User: The target is a carboxymuconolactone decarboxylase-like domain-containing protein: MYKQIDIDNLQHISPKIYELSKSVLFDDIWQREGLDIKTRCFSTMSVLIAQGRYSQLEWHIKNALKEGIQKEQIQELLIHLVFYVGLPNVISALENISEEI

The starting binder is a nanobody: QVQLVESGGGVVQPGRSLRLSCAASGFGLVYRVMGWYRQAPGKQRELVASIISFFGDTNYADSVKGRFTISRDNSKNTMYLQMNSLKPEDTAVYYCATRTKRSKTDRWIYHWGQGTQVTVSS

How does it sit on the target?

Advisor: It covers a mostly helical surface. With sequential rather than antibody numbering, Tyr31 in CDR1 nestles among target Trp30, Cys41, Trp59, His60 and Asn63. In CDR2, Ile52, Phe54 and Phe55 gather around target Phe26. In CDR3, Arg99, Lys101 and Asp106 form salt bridges with target Asp27, Asp28 and Arg32, respectively. All structures and outcomes here are computed predictions, with no binding measurements behind them.

User: Does Tyr31Gln+Arg32Lys+Phe55Trp make the association less stable?

Advisor: Yes, it is predicted to. The substitutions replace two well-packed binder rings and an arginine that only brushes the target. The variant has no reliable pose, so lost aromatic packing is just one possible cause.

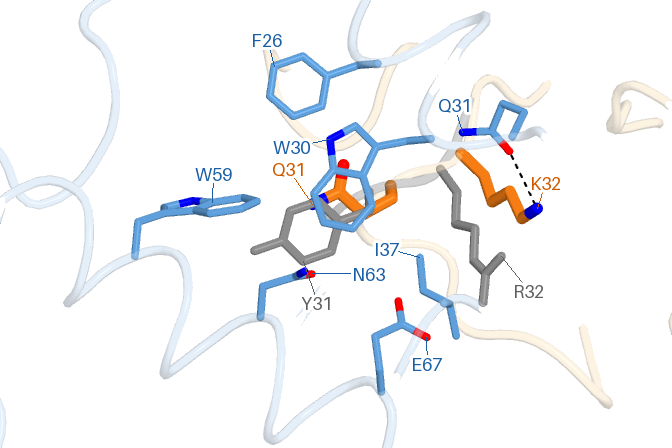
Tyr31Gln and Arg32Lys near target Trp30, Gln31 and Trp59, with old side chains gray, new ones orange and target residues blue. Here and below, any dashes link polar atoms that lie close in one sampled model; a bond that most other predictions lack is treated as absent in the text.

User: What is the expected outcome of Asp106Trp?

Advisor: Probably diminished binding. Binder Asp106 pairs with target Arg32, and a neutral tryptophan cannot supply that salt bridge. Where the ring settles is uncertain.

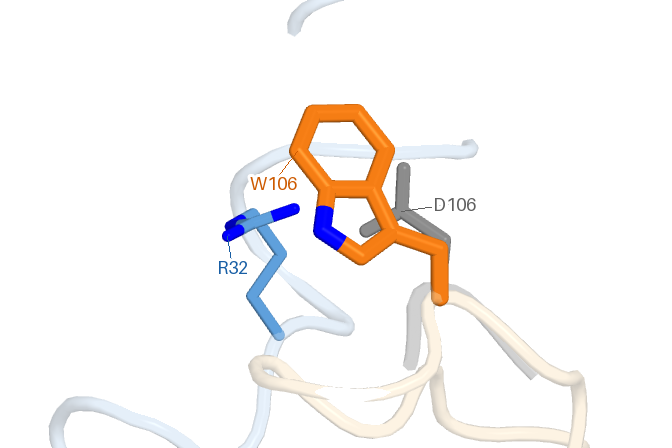
Asp106Trp beside target Arg32.

User: How does binding shift, if at all, with Tyr31Trp?

Advisor: It shows no real shift in the prediction. Tryptophan gives up the hydrogen bond to target His60 but still lies against Trp30, Trp59 and His60, and reaches Phe26, Ile37 and Glu67. This pocket seems to accept either aromatic ring. The running best keeps tyrosine.

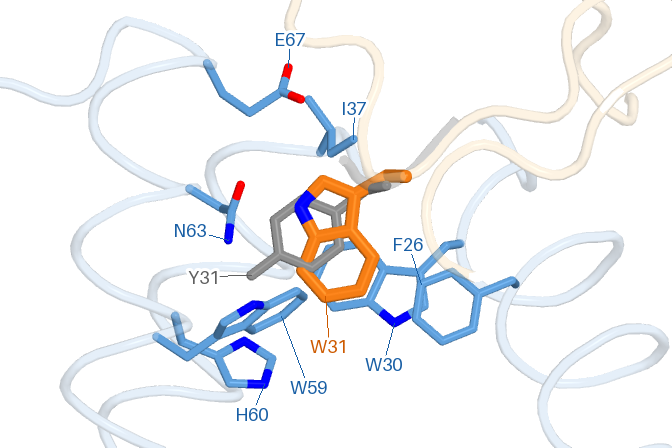
Tyr31Trp among target Phe26, Trp30, Trp59 and His60.

User: With Arg102Trp, would the complex be more or less stable?

Advisor: Less stable, as modelled. Binder Arg102 only grazes target Glu33, and the variant cannot be placed confidently, so contacts explain little. Longer-range attraction to that glutamate may matter.

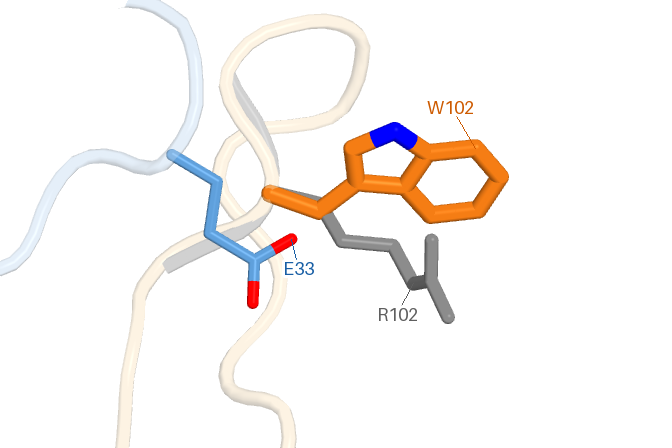
Arg102Trp beside target Glu33.

User: Rank Gly28Thr+Trp108Asp against the running best: which binds more strongly?

Advisor: Neither; they are predicted to be equivalent. Binder Thr28 keeps the backbone hydrogen bond to target Glu67 and adds packing there and on Lys66. Binder Asp108 loses tryptophan's contact with target Asp27 and Gln31, and binder Lys101 loses its salt bridge. Gains and losses may cancel.

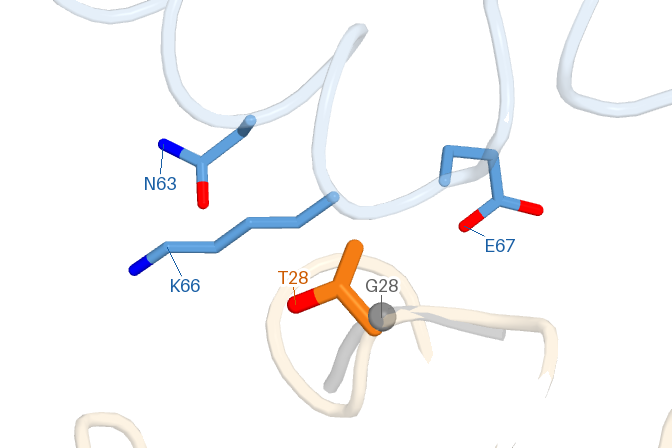
Gly28Thr near target Asn63, Lys66 and Glu67.

User: Would Gly28Glu+Asp106Lys+Trp108Met give a stronger or weaker binder?

Advisor: Weaker, by prediction, with no dependable pose. Judging from the old contacts, binder Glu28 would approach target Glu67 and binder Lys106 would face target Arg32, so repulsion between like charges is plausible.

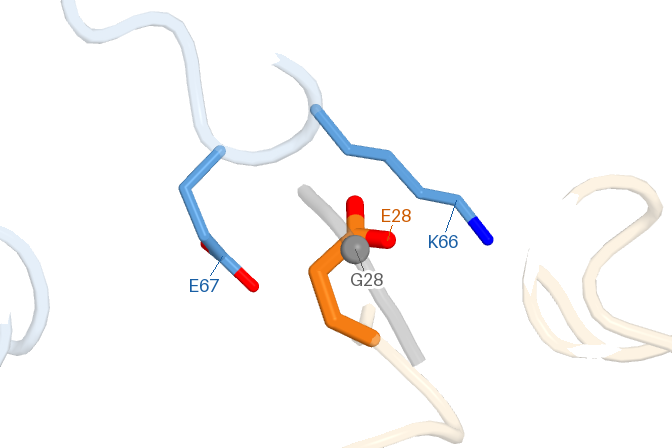
Gly28Glu near target Lys66 and Glu67.

User: Does Tyr31Leu+Arg99Asn destabilize the association?

Advisor: Yes, predicted stability falls sharply. The binder gives up both its ring beside target Trp30 and its positive charge opposite target Asp27. Either loss could matter, and the new arrangement is unresolved.

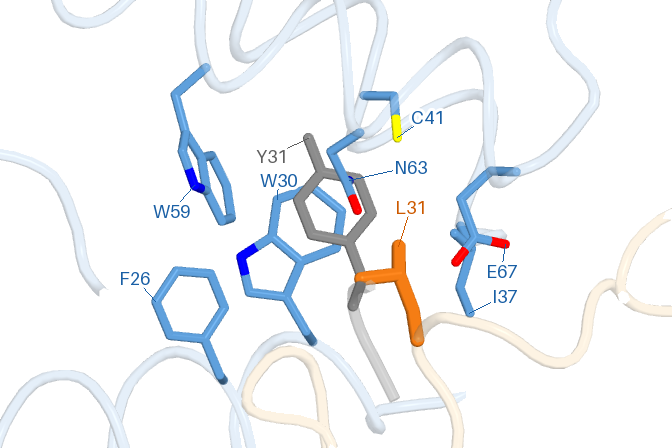
Tyr31Leu among target Trp30, Cys41, Trp59 and Asn63.

User: What outcome is expected from Arg32Gly in the binder?

Advisor: Binding is expected to diminish. This arginine barely reaches target Gln31 and Ile37, so direct contacts offer little explanation. Glycine might loosen CDR1 next to binder Tyr31, though no trustworthy pose confirms it.

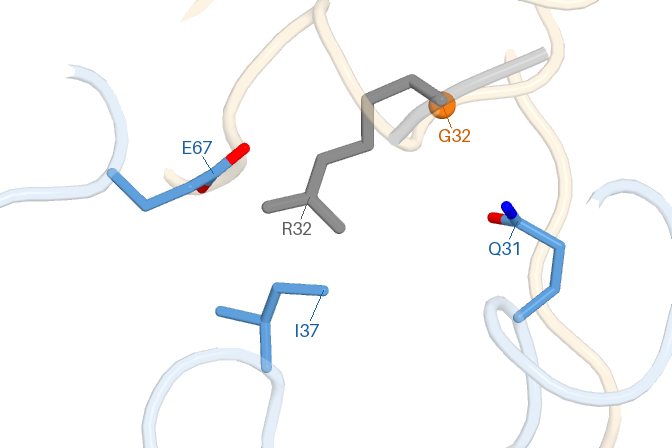
Arg32Gly near target Gln31, Ile37 and Glu67.

User: Does binding shift with Gly28Lys+Ser103Asn+Ile109Leu?

Advisor: Predicted binding shifts far downward. Binder Gly28 and Ser103 hydrogen-bond to target Glu67 and Gly34, respectively, while binder Ile109 has no lasting partner. Larger side chains may disturb those bonds, but the variant's placement is unclear.

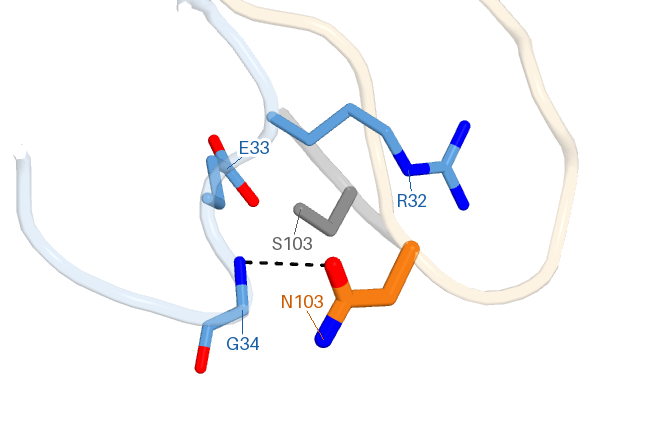
Ser103Asn beside target Arg32, Glu33 and Gly34.

User: If Phe27Tyr+Phe55Leu+Asp57Thr went in, would the complex be more or less stable?

Advisor: About equally stable, as computed. Binder position 27 stays peripheral, and Leu55 still covers target Ile7 and Phe26. Binder Thr57 touches target Lys22 but loses the salt bridge to it and the hydrogen bond to target Tyr18, suggesting those links are dispensable here.

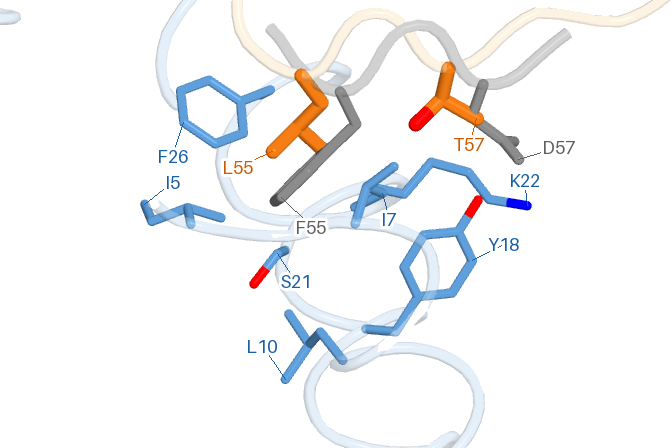
Phe55Leu and Asp57Thr near target Ile7, Tyr18, Lys22 and Phe26.

User: Which binds more strongly, Val30Glu+Val33Tyr+Lys101Arg or the running best?

Advisor: The running best is predicted to. Its Val30 rests on target Trp59 and Asn63, its Val33 on target Asp27, and its Lys101 pairs with target Asp28 close to target Arg32. Added charge or bulk may fit these sites poorly, but without a credible pose the cause stays open.

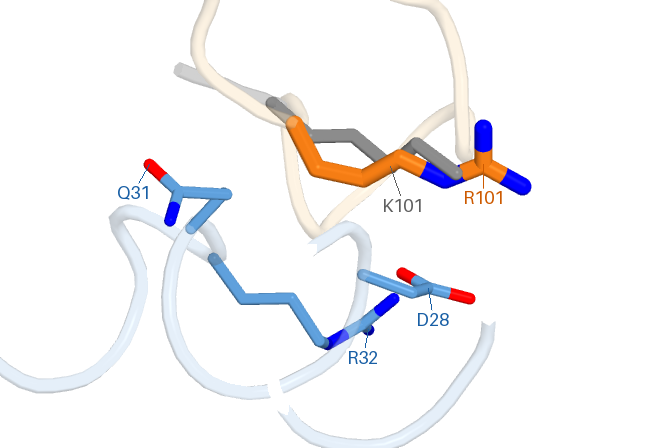
Lys101Arg near target Asp28, Gln31 and Arg32.

User: Would you call Asp57Ile+Asp106Phe+Ile109Tyr stronger or weaker?

Advisor: Neither; predicted binding is comparable, though the pose moves. Both aspartates' salt bridges go, and binder Ile57 finds a hydrophobic patch of target Ile7, Leu10 and Tyr18, which may compensate. Neither new ring holds onto the target. The starting design remains the running best.

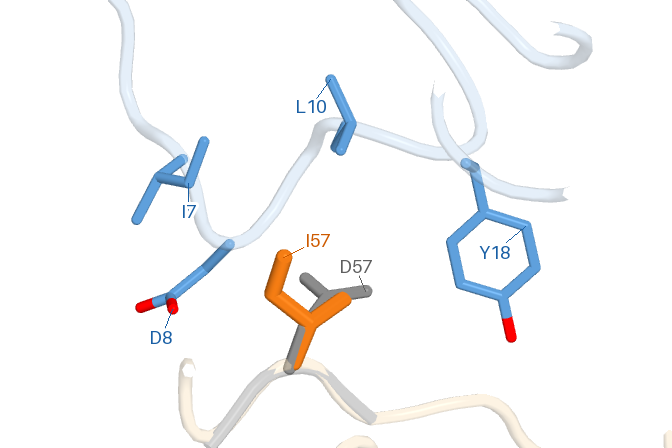
Asp57Ile near target Ile7, Leu10 and Tyr18, with the old binder laid onto the new pose.

User: Does Ile52Ser+Trp108Asp+Ile109Val make the association less stable?

Advisor: No, it is predicted to become more stable, and all three substitutions carry forward. Binder Ser52 leaves target Phe26 but stays on Lys22, while neighbouring binder Ser53 gains hydrogen bonds to target Phe26 and Asp27. Binder Asp108 loses tryptophan's packing, Val109 skims target Glu33, and binder Tyr31 parts from target His60. A smaller residue at 52 may let CDR2 settle against the helix, though this round isolates no substitution.

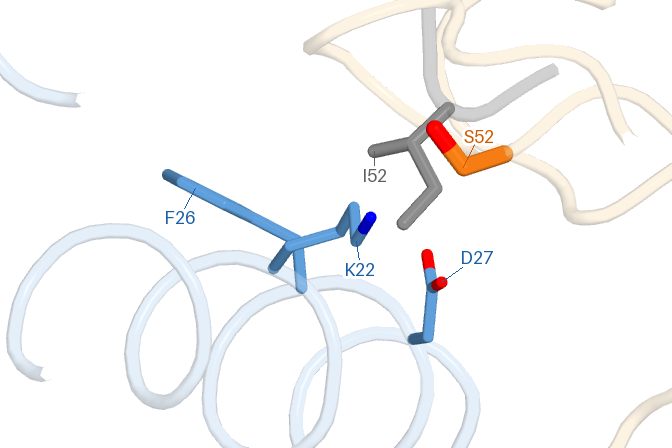
Ile52Ser near target Lys22, Phe26 and Asp27.

User: What is the expected outcome of Phe54Val?

Advisor: Probably improved binding, and on that prediction it joins the running best. Valine keeps contact with target Phe26 and Trp59 while giving up Trp30, and binder Val30 gains contact with target Lys66. A compact hydrophobic group may fit between these target rings more comfortably than another ring does.

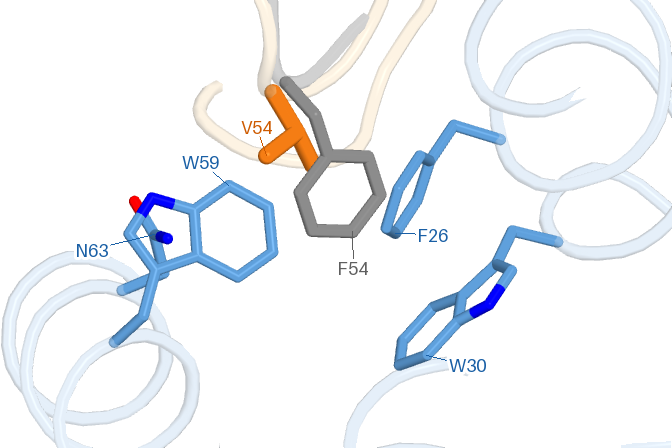
Phe54Val among target Phe26, Trp30, Trp59 and Asn63.

User: How does binding shift, if at all, with Ser53Lys?

Advisor: Steeply downward, in the prediction. Binder Ser53 sits against target Phe26, with its backbone hydrogen-bonded to target Asp27. No reliable pose emerges, but there is probably too little room for lysine, despite the nearby negative charge.

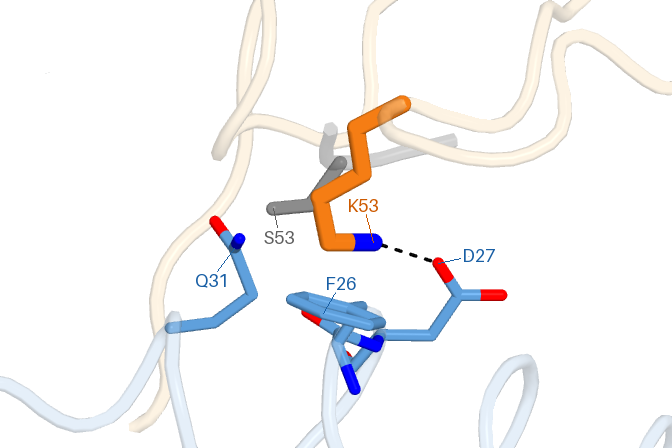
Ser53Lys near target Phe26, Asp27 and Gln31.

User: Would Arg32Asn+Ser53Asp+Arg102Ser make the complex more or less stable?

Advisor: Less stable, as modelled. Binder Asn32 gains a hydrogen bond to target Gln31, but binder Asp53 loses its hold on target Phe26 and Asp27, perhaps repelled by the latter. Binder Ser102 also forfeits the salt bridge that arginine makes with target Glu33 in the running best.

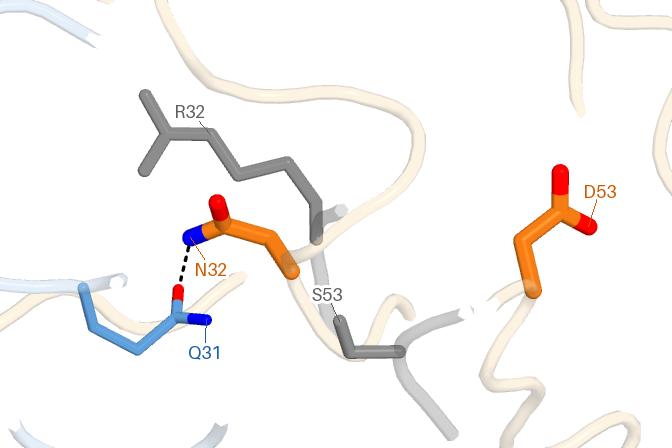
Ser53Asp and Arg32Asn near target Gln31, with the old binder laid onto the new pose.

User: How does Val33Arg+Phe55Tyr+Thr100His rank against the running best?

Advisor: The running best is predicted to bind more strongly. Binder Arg33 keeps valine's partners, while binder Tyr55 gains a hydrogen bond to target Ser21 but leaves Trp59. Binder His100 loses threonine's hydrogen bond to target Glu33, and binder Lys101 loses its salt bridge to target Asp28. Those losses may outweigh the new bond.

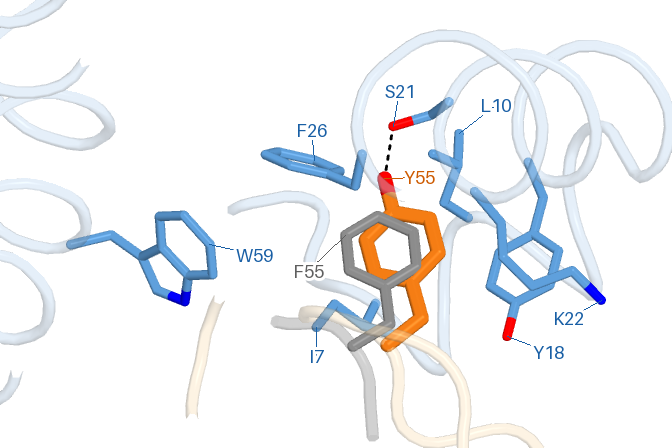
Phe55Tyr among target Ile7, Ser21, Phe26 and Trp59.

User: Would Val30Met+Tyr31Arg be a stronger or weaker binder?

Advisor: Much weaker, by prediction. Binder Met30 loses valine's contacts with target Asn63 and Lys66. Binder Arg31 hydrogen-bonds to target Asn63 but no longer lies against Trp30 or Cys41. A charged side chain seems a poor replacement for a ring in this largely nonpolar pocket, though either substitution could contribute.

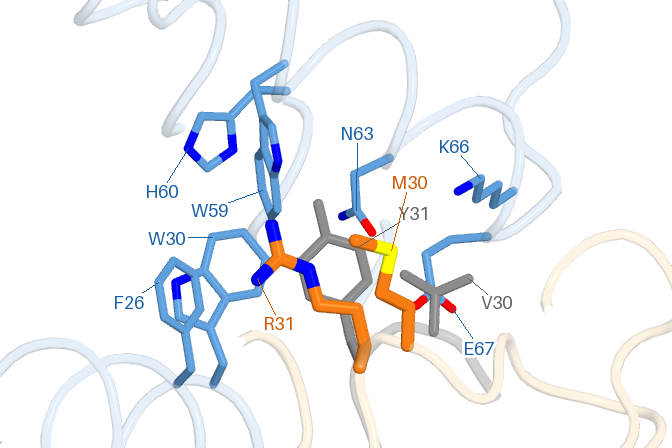
Tyr31Arg and Val30Met near target Trp30, Asn63, Lys66 and Glu67.

User: Does Ser53Gly+Asp108Trp make the association less stable?

Advisor: No, predicted stability rises, and this becomes the running best. Binder Gly53 keeps the backbone hydrogen bond to target Asp27 without needing a side chain. Binder Trp108 lies on target Asp28 and Gln31, where aspartate has no steady contact. Binder Arg32 gains a hydrogen bond to target Gln31, although binder Arg102 loses its salt bridge. A closer CDR2 fit, added packing and less negative charge near an acidic patch could each help.

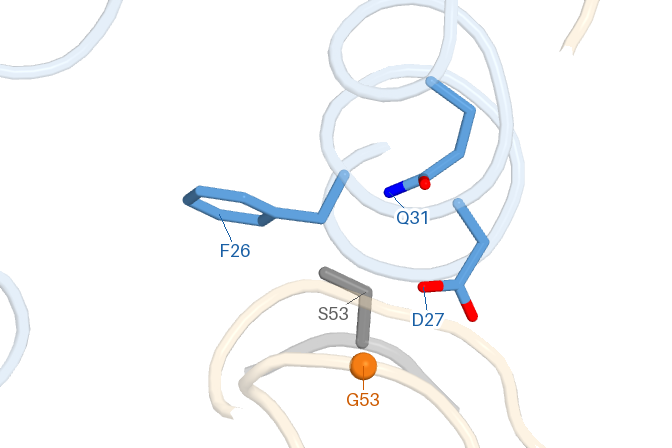
Ser53Gly near target Phe26, Asp27 and Gln31.

User: Which design is best overall?

Advisor: That one, which is predicted to bind far better than the start and has a confidently modelled interface. Its net change is Ile52Ser+Ser53Gly+Phe54Val+Ile109Val, since position 108 is back to tryptophan.

Its sequence is: QVQLVESGGGVVQPGRSLRLSCAASGFGLVYRVMGWYRQAPGKQRELVASISGVFGDTNYADSVKGRFTISRDNSKNTMYLQMNSLKPEDTAVYYCATRTKRSKTDRWVYHWGQGTQVTVSS

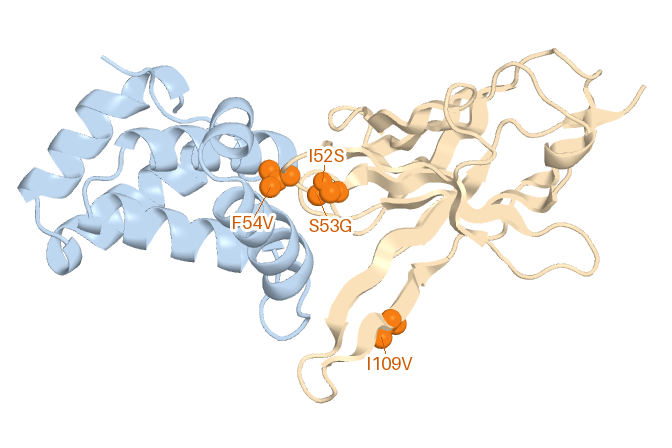
The whole final complex, with the target pale blue, the binder pale orange and side chains that differ from the start as orange spheres.

User: What does this target want from a binder?

Advisor: The predictions favor an aromatic residue at binder position 31, tyrosine or tryptophan, against target Trp30 and Ile37. In CDR2 they favor small residues, Ser52, Gly53 and Val54, along the helix carrying target Phe26 and Asp27, followed by a hydrophobic side chain at 55 covering target Ile7 and Phe26. Among those small residues, only valine's benefit is shown in isolation.

In CDR3 they favor matched polar partners: binder Thr100 with target Glu33, binder Lys101 with target Asp28, binder Ser103 with target Gly34, and binder Asp106 with target Arg32. Binder Trp108 adds packing, though positions 57 and 108 both tolerate change in some combinations.

They disfavor lysine at binder position 53, glycine at 32, and tryptophan at 102 or 106. Combined substitutions also argue, less directly, against aspartate at 53 and against giving up the ring at 31.